Designing a minibinder for the methyltransferase RsmD

The target is 16S rRNA (guanine(966)-N(2))-methyltransferase RsmD from the Bacteroidota/Chlorobiota group.

Target sequence: MYSTVPQQDKINIMRIVSGDLKGRRIKEQIPAFIRPTTDKVREAIFNILENHISFDDLIIADICAGTGMLGFEALSRGCKQCFFVDKNIQSVKFIKSTAKLFGIDDKRYIIQKHDALKFLKELKINFPDTQFDVIFTDPPYKANFLNQMVVLINSENLLNKNGIFVAEHDDTEVILFPESWNKISDKTYSITRVEIFRIVGKNY

Starting binder: MSDFEIAAAILLNDDPEPPEYDPLSERLQQILKRGYAALGGEGNPLDGLSEEDREELRALQEEAARKARERAAQ

All structures here are computed, so every effect on binding is a prediction rather than a measurement.

1. Q: In the binder's second helix, K33 and Y36 both rest against target V174, and Y36 hydrogen-bonds to target R193. Is predicted binding better after K33R+Y36R, or not? A: Better, yes, and both replacements are kept. The arginines still touch V174, while R33 hydrogen-bonds to the target backbone at T172 and R36 at D171. Arginine's long reach probably suits this loop's carbonyl oxygens, although R36 sits near the like charge of R193. Neither replacement can be credited separately.

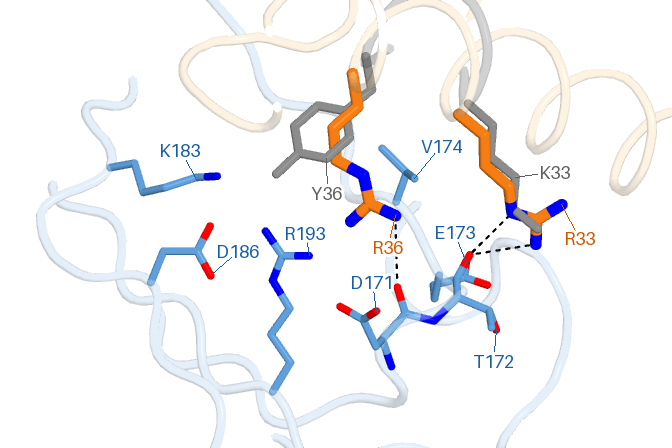
K33R+Y36R beside target D171, T172, V174 and R193, with old side chains gray, new ones orange and target residues blue. Each close-up shows one of several predicted models, with close polar atoms joined by dashes; some don't hold up in repeat predictions, and the text doesn't count them.

2. Q: P18, in the binder loop after the first helix, has no lasting contact with the target. Is it true that P18A would leave binding unaffected? A: No, binding is predicted to rise, and P18A joins the best design so far. A18 only grazes target K142. Elsewhere, binder L11 gains packing on target V151 while F4 loses it, and hydrogen bonds from binder L11 and S25 drop away. These shifts do not explain the gain; perhaps the loop settles more easily without a rigid proline here.

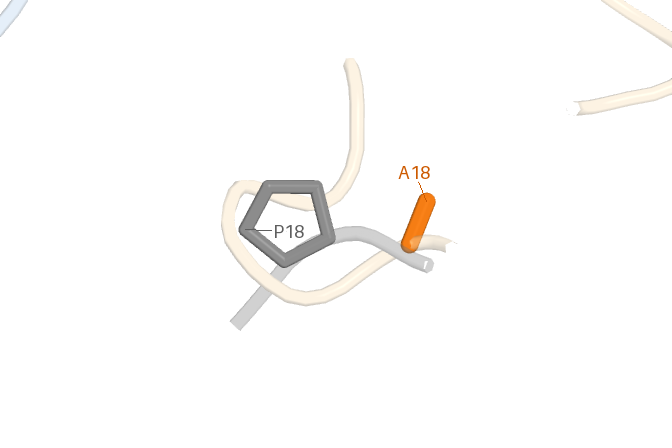
P18A, with no target residue near enough to draw.

3. Q: Binder loop residue D14 hydrogen-bonds to target Q148. In the second helix, L28 lies against target N144, and R36 reaches D171 and V174. Is the D14N+L28G+R36Y variant a stronger predicted binder than the best design so far? A: No, much weaker. The model finds no reliable bound arrangement, so there are no new contacts to read. Glycine is a plausible culprit, since it removes a packing side chain and tends to loosen helices, but the other replacements may contribute.

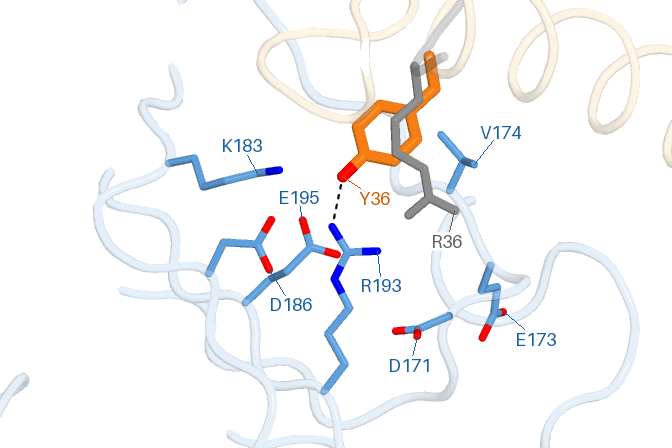
R36Y near target D171, E173, V174 and R193.

4. Q: In the binder loop, E20 brushes target Y141, K142 and A143, while Y21 makes no consistent contact. Is binding impaired by E20P+Y21D? A: No, it is predicted to be preserved, and without a gain the pair is not kept. P20 skims K142 and A143, and D21 stays clear of the target. Binder D14 gains packing on target Q148, while Q29 loses a hydrogen bond to target E173. The replaced side chains probably contribute little at this edge.

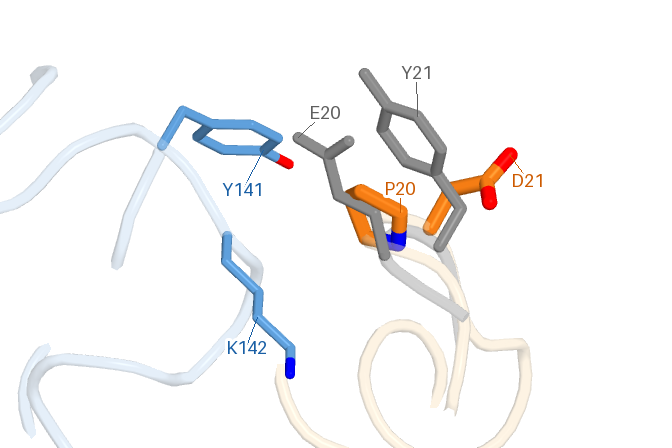
E20P+Y21D beside target Y141 and K142.

5. Q: Binder E20 lightly touches target Y141 to A143. N44, in the loop after the second helix, packs against target F177 and hydrogen-bonds to its backbone. After E20M+N44T, does binding go down? A: Yes, it goes down in the prediction, so both are dropped. M20 makes the same faint contacts as glutamate. T44 still touches F177 but loses the hydrogen bond, perhaps because its hydroxyl cannot reach as far as asparagine's amide. That is the likelier cause, though it is not tested alone.

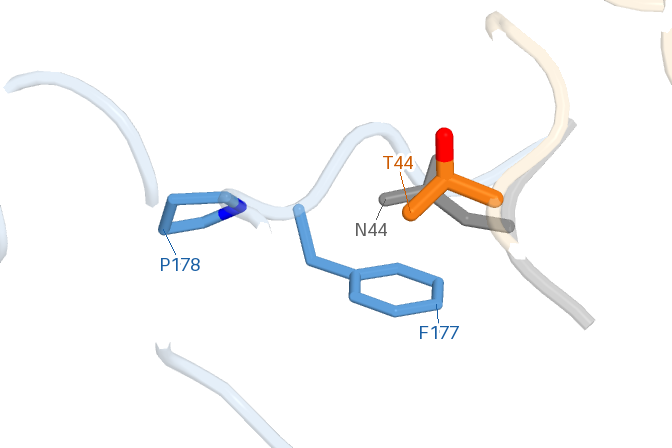
N44T beside target F177 and P178.

6. Q: Binder loop residue E17 has no regular partner on the target. Is E17D worth making? A: Not for binding; essentially no change is expected, and E17 stays. D17 finds no partner either. Shortening a side chain that lies off the interface, while keeping its charge, probably alters little that the target encounters.

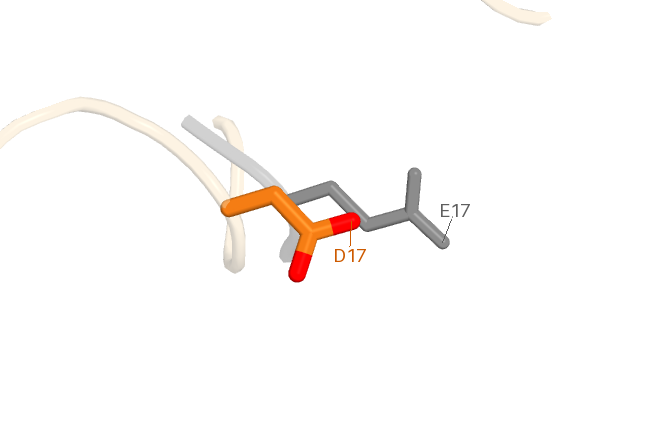
E17D, with no target residue within drawing range.

7. Q: L11, in the binder's first helix, nestles among target N144, N147, Q148 and V151. Binder loop residue P45 rests on target V174. Is predicted binding better after L11F+P45L, or not? A: Not better; it is far worse, and both are discarded. F11 keeps leucine's neighbors, adds target L176 and forms a backbone hydrogen bond to Q148. L45 lies against L176 instead of V174. Despite some new hydrogen bonds elsewhere, binder N44 loses its bond to target F177, and Q29 its bond to E173. The larger side chains may displace the binder, or the loop may need proline's rigidity.

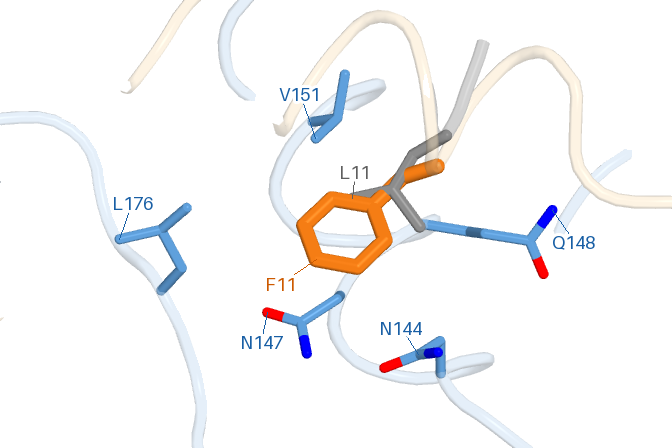
L11F among target N144, N147, Q148, V151 and L176.

8. Q: Binder R36 hydrogen-bonds to the backbone of target D171 and leans on V174, close to R193. Is it true that R36A would leave binding unaffected? A: Yes, predicted binding is essentially unaffected, and R36 is retained. A36 loses the hydrogen bond and hardly reaches V174, but it also removes the positive charge near R193, so the effects may cancel. The gain in variant 1 may therefore owe more to R33, or to removing the tyrosine, than to R36 itself.

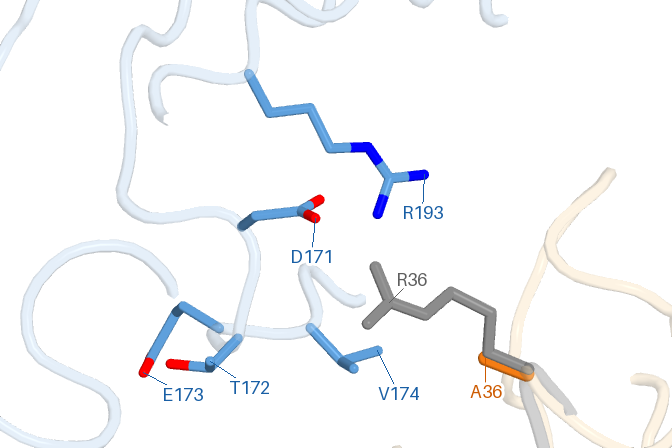
R36A near target D171, V174 and R193.

9. Q: Binder L11 sits against target N144, N147, Q148 and V151. Is the L11K variant a stronger predicted binder than the best design so far? A: No, far weaker, so leucine stays. K11 holds no stable contact, neighboring L12 comes off target V151, and binder Q29 loses its hydrogen bond to target E173. Although amides line much of this site, it seems to need a nonpolar occupant, and burying lysine's charge would be costly.

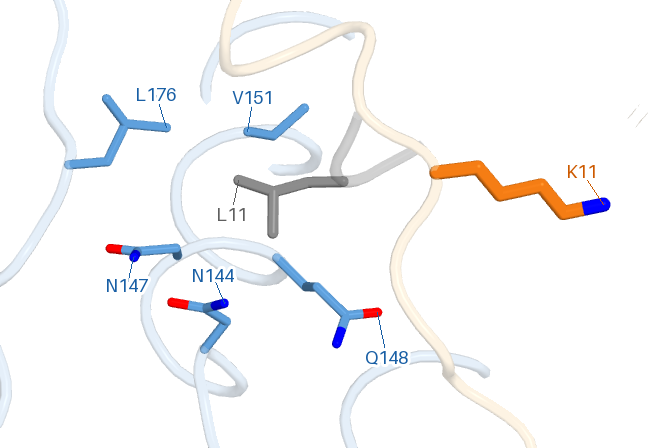
L11K with target N144, N147, Q148, V151 and L176.

10. Q: F4, early in the binder's first helix, covers target L176, F177 and P178, while binder N44 packs and hydrogen-bonds at F177. Is binding impaired by F4Y+N44E? A: Yes, it is predicted to be badly impaired, and neither is kept. Y4 retains only P178, and E44 leaves F177 and merely grazes L176. A new salt bridge from binder E17 to target K118 does not make up for this. An added hydroxyl and a negative charge both seem poorly matched to this nonpolar patch, though their effects cannot be separated.

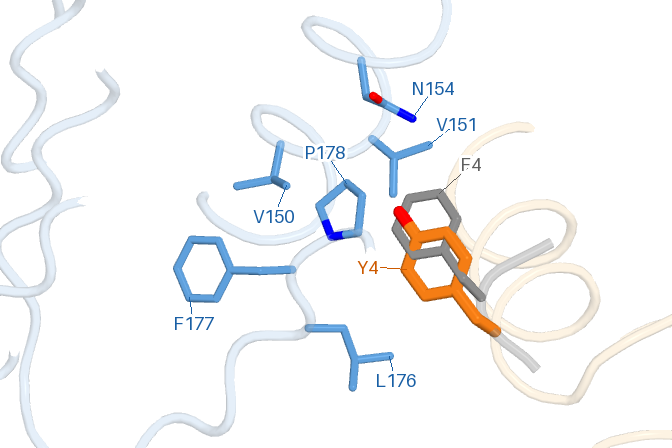
F4Y near target V151, L176, F177 and P178.

11. Q: Binder L11 fills the space between target N144, N147, Q148 and V151. Does binding go down after L11Y? A: Yes, it is predicted to go down sharply, and the variant is set aside. Y11 hydrogen-bonds to N147 and, through the backbone, to Q148, but no longer packs against Q148 or V151. Binder D14 picks up a hydrogen bond to target N144, while S25 and Q29 lose theirs. The ring is probably too bulky, disturbing the second helix's hold on N144.

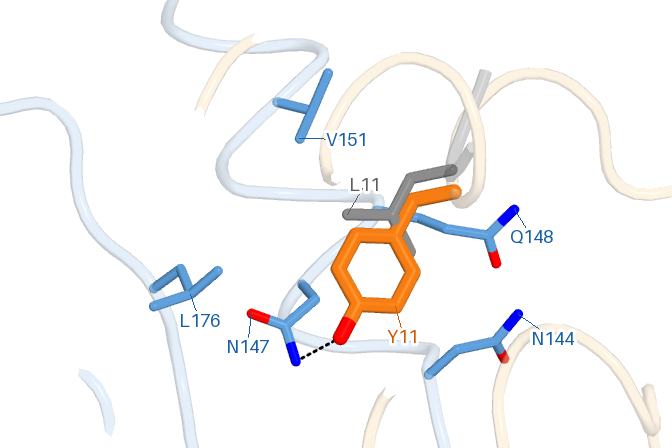
L11Y among target N144, N147, Q148, V151 and L176.

12. Q: Binder L28 touches target N144, R36 contacts D171 and V174, and loop residue L46 lies on L176. Is L28F+R36Q+L46W worth making? A: Probably not; binding is predicted to fall steeply, and the model cannot place the binder with confidence. Since position 36 tolerates alanine, suspicion falls mainly on the aromatic replacements, which may crowd the interface or the binder's own core.

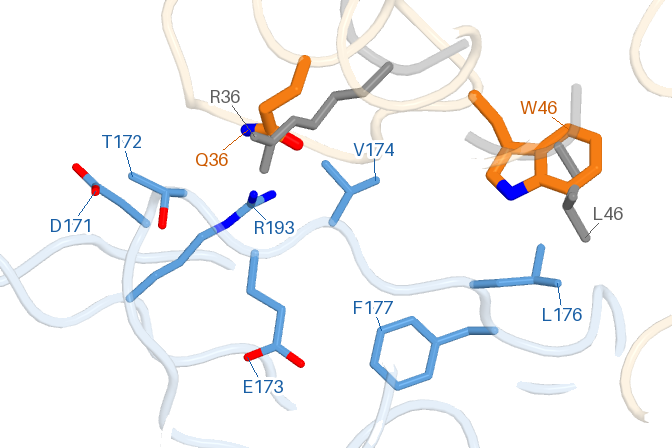
R36Q+L46W near target D171, V174, L176 and R193.

13. Q: Binder R36 and P45 both rest against target V174, and R36 also bonds to the D171 backbone. Is predicted binding better after R36Q+P45R, or not? A: No, it is much worse, with no dependable bound structure, and the best design so far stands. P45R is the likelier cause, as it trades a compact, rigid residue for a long, charged one beside a nonpolar surface. R36Q is never tried alone, so it cannot be cleared.

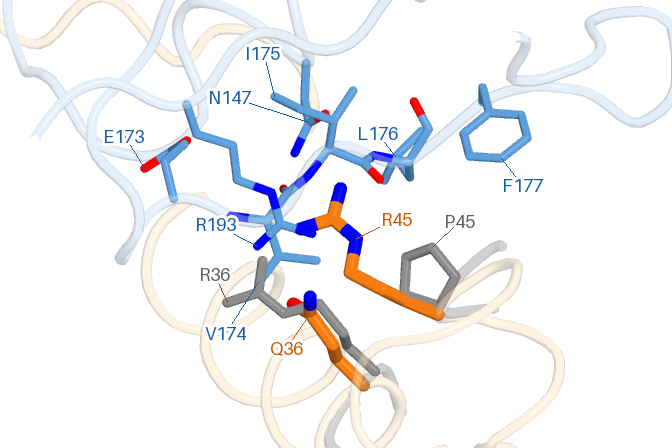
R36Q+P45R laid onto the earlier design's pose, near target V174, L176, F177 and R193.

14. Q: I10, in the binder's first helix, has no lasting target contact. D14 hydrogen-bonds to target Q148, and E20 brushes Y141 to A143. Is it true that I10F+D14I+E20P would leave binding unaffected? A: No, binding is predicted to rise, and all three are carried forward. F10 stays off the target, I14 packs against Q148, and P20 settles on K142. Nonpolar contact with the carbon-rich stems of those side chains may serve better than an exposed hydrogen bond. E20P brings no gain alongside Y21D in variant 4, which hints at I14 or F10, but neither is isolated.

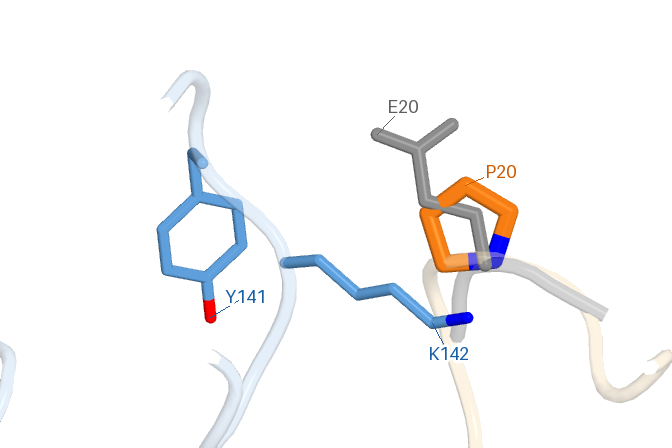
E20P beside target Y141 and K142.

15. Q: Binder F4 now spans target V151, L176, F177 and P178, while L11 touches N144, N147, Q148, V151 and L176. Is the F4A+L11A variant a stronger predicted binder than the best design so far? A: No, far weaker, and it is not kept. A4 loses steady contact, and A11 holds only Q148, by packing and a backbone hydrogen bond. Binder S25, L28 and Q29 also lose contacts with target N144. Methyl groups are probably too small to fill these sites and keep the second helix seated.

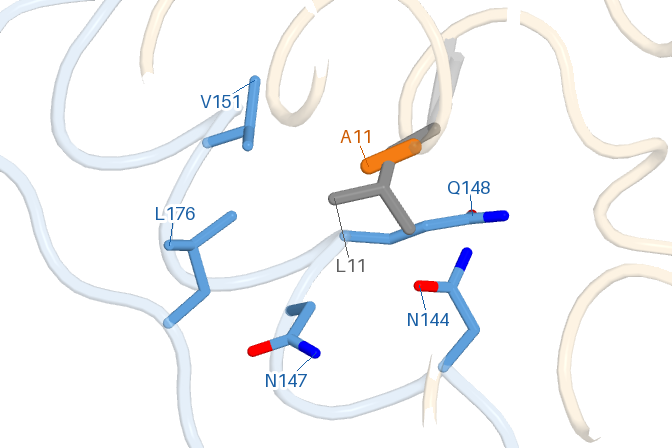
L11A with target N144, N147, Q148, V151 and L176.

16. Q: Binder F4 covers target V151 and L176 to P178, and P45 rests on V174. Is binding impaired by F4L+P45F? A: Yes, severely in the prediction, and both are dropped. No trustworthy bound arrangement emerges. Both positions stay nonpolar, so shape probably matters: leucine may cover too little, while phenylalanine may crowd or loosen the loop. Either could be responsible.

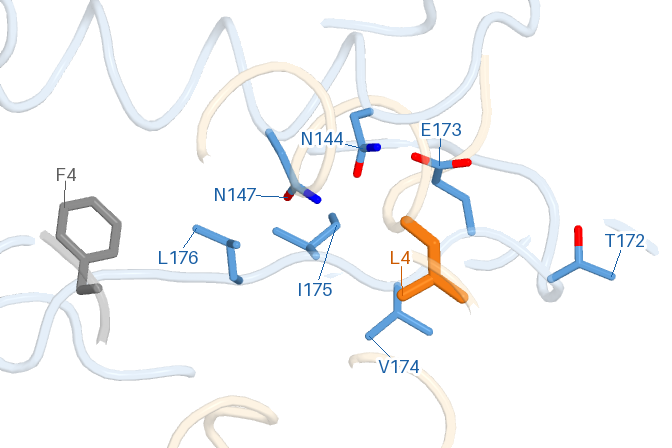
F4L in the variant laid onto the earlier design's pose, with target N144, N147, V174 and L176.

The best design overall is variant 14, which carries I10F+D14I+P18A+E20P+K33R+Y36R. It is predicted to bind far better than the start, with a confidently modelled interface.

Final binder: MSDFEIAAAFLLNIDPEAPPYDPLSERLQQILRRGRAALGGEGNPLDGLSEEDREELRALQEEAARKARERAAQ

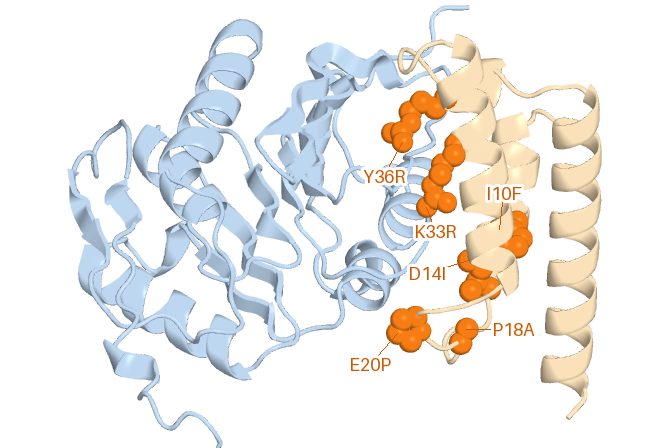
The final complex, with the target pale blue, the binder pale orange and side chains that differ from the start as orange spheres.

The predictions favor a closely fitted nonpolar cover over target V151 and V174 to P178. Leucine at binder position 11 has the clearest support, since lysine and tyrosine each sharply lower predicted binding on their own. F4, L28, N44, P45 and L46 also look worth keeping, although they are only changed in combinations. They suggest an aromatic ring at 4, leucines at 28 and 46, an amide to bond with the F177 backbone at 44, and proline at 45. Binder A8, L12 and L32 add packing, and S25 and Q29 hydrogen-bond to target N144, but none of these is varied.

Around that center, the models favor arginine at binder position 33, reaching the target's T172 backbone, alanine at 18, and the combination of F10, I14 and P20. Positions 17, 21 and 36 look more forgiving. The predictions argue against charge or extra bulk at the central packing positions, against shrinking F4 and L11, and against trading a snug fit for new hydrogen bonds.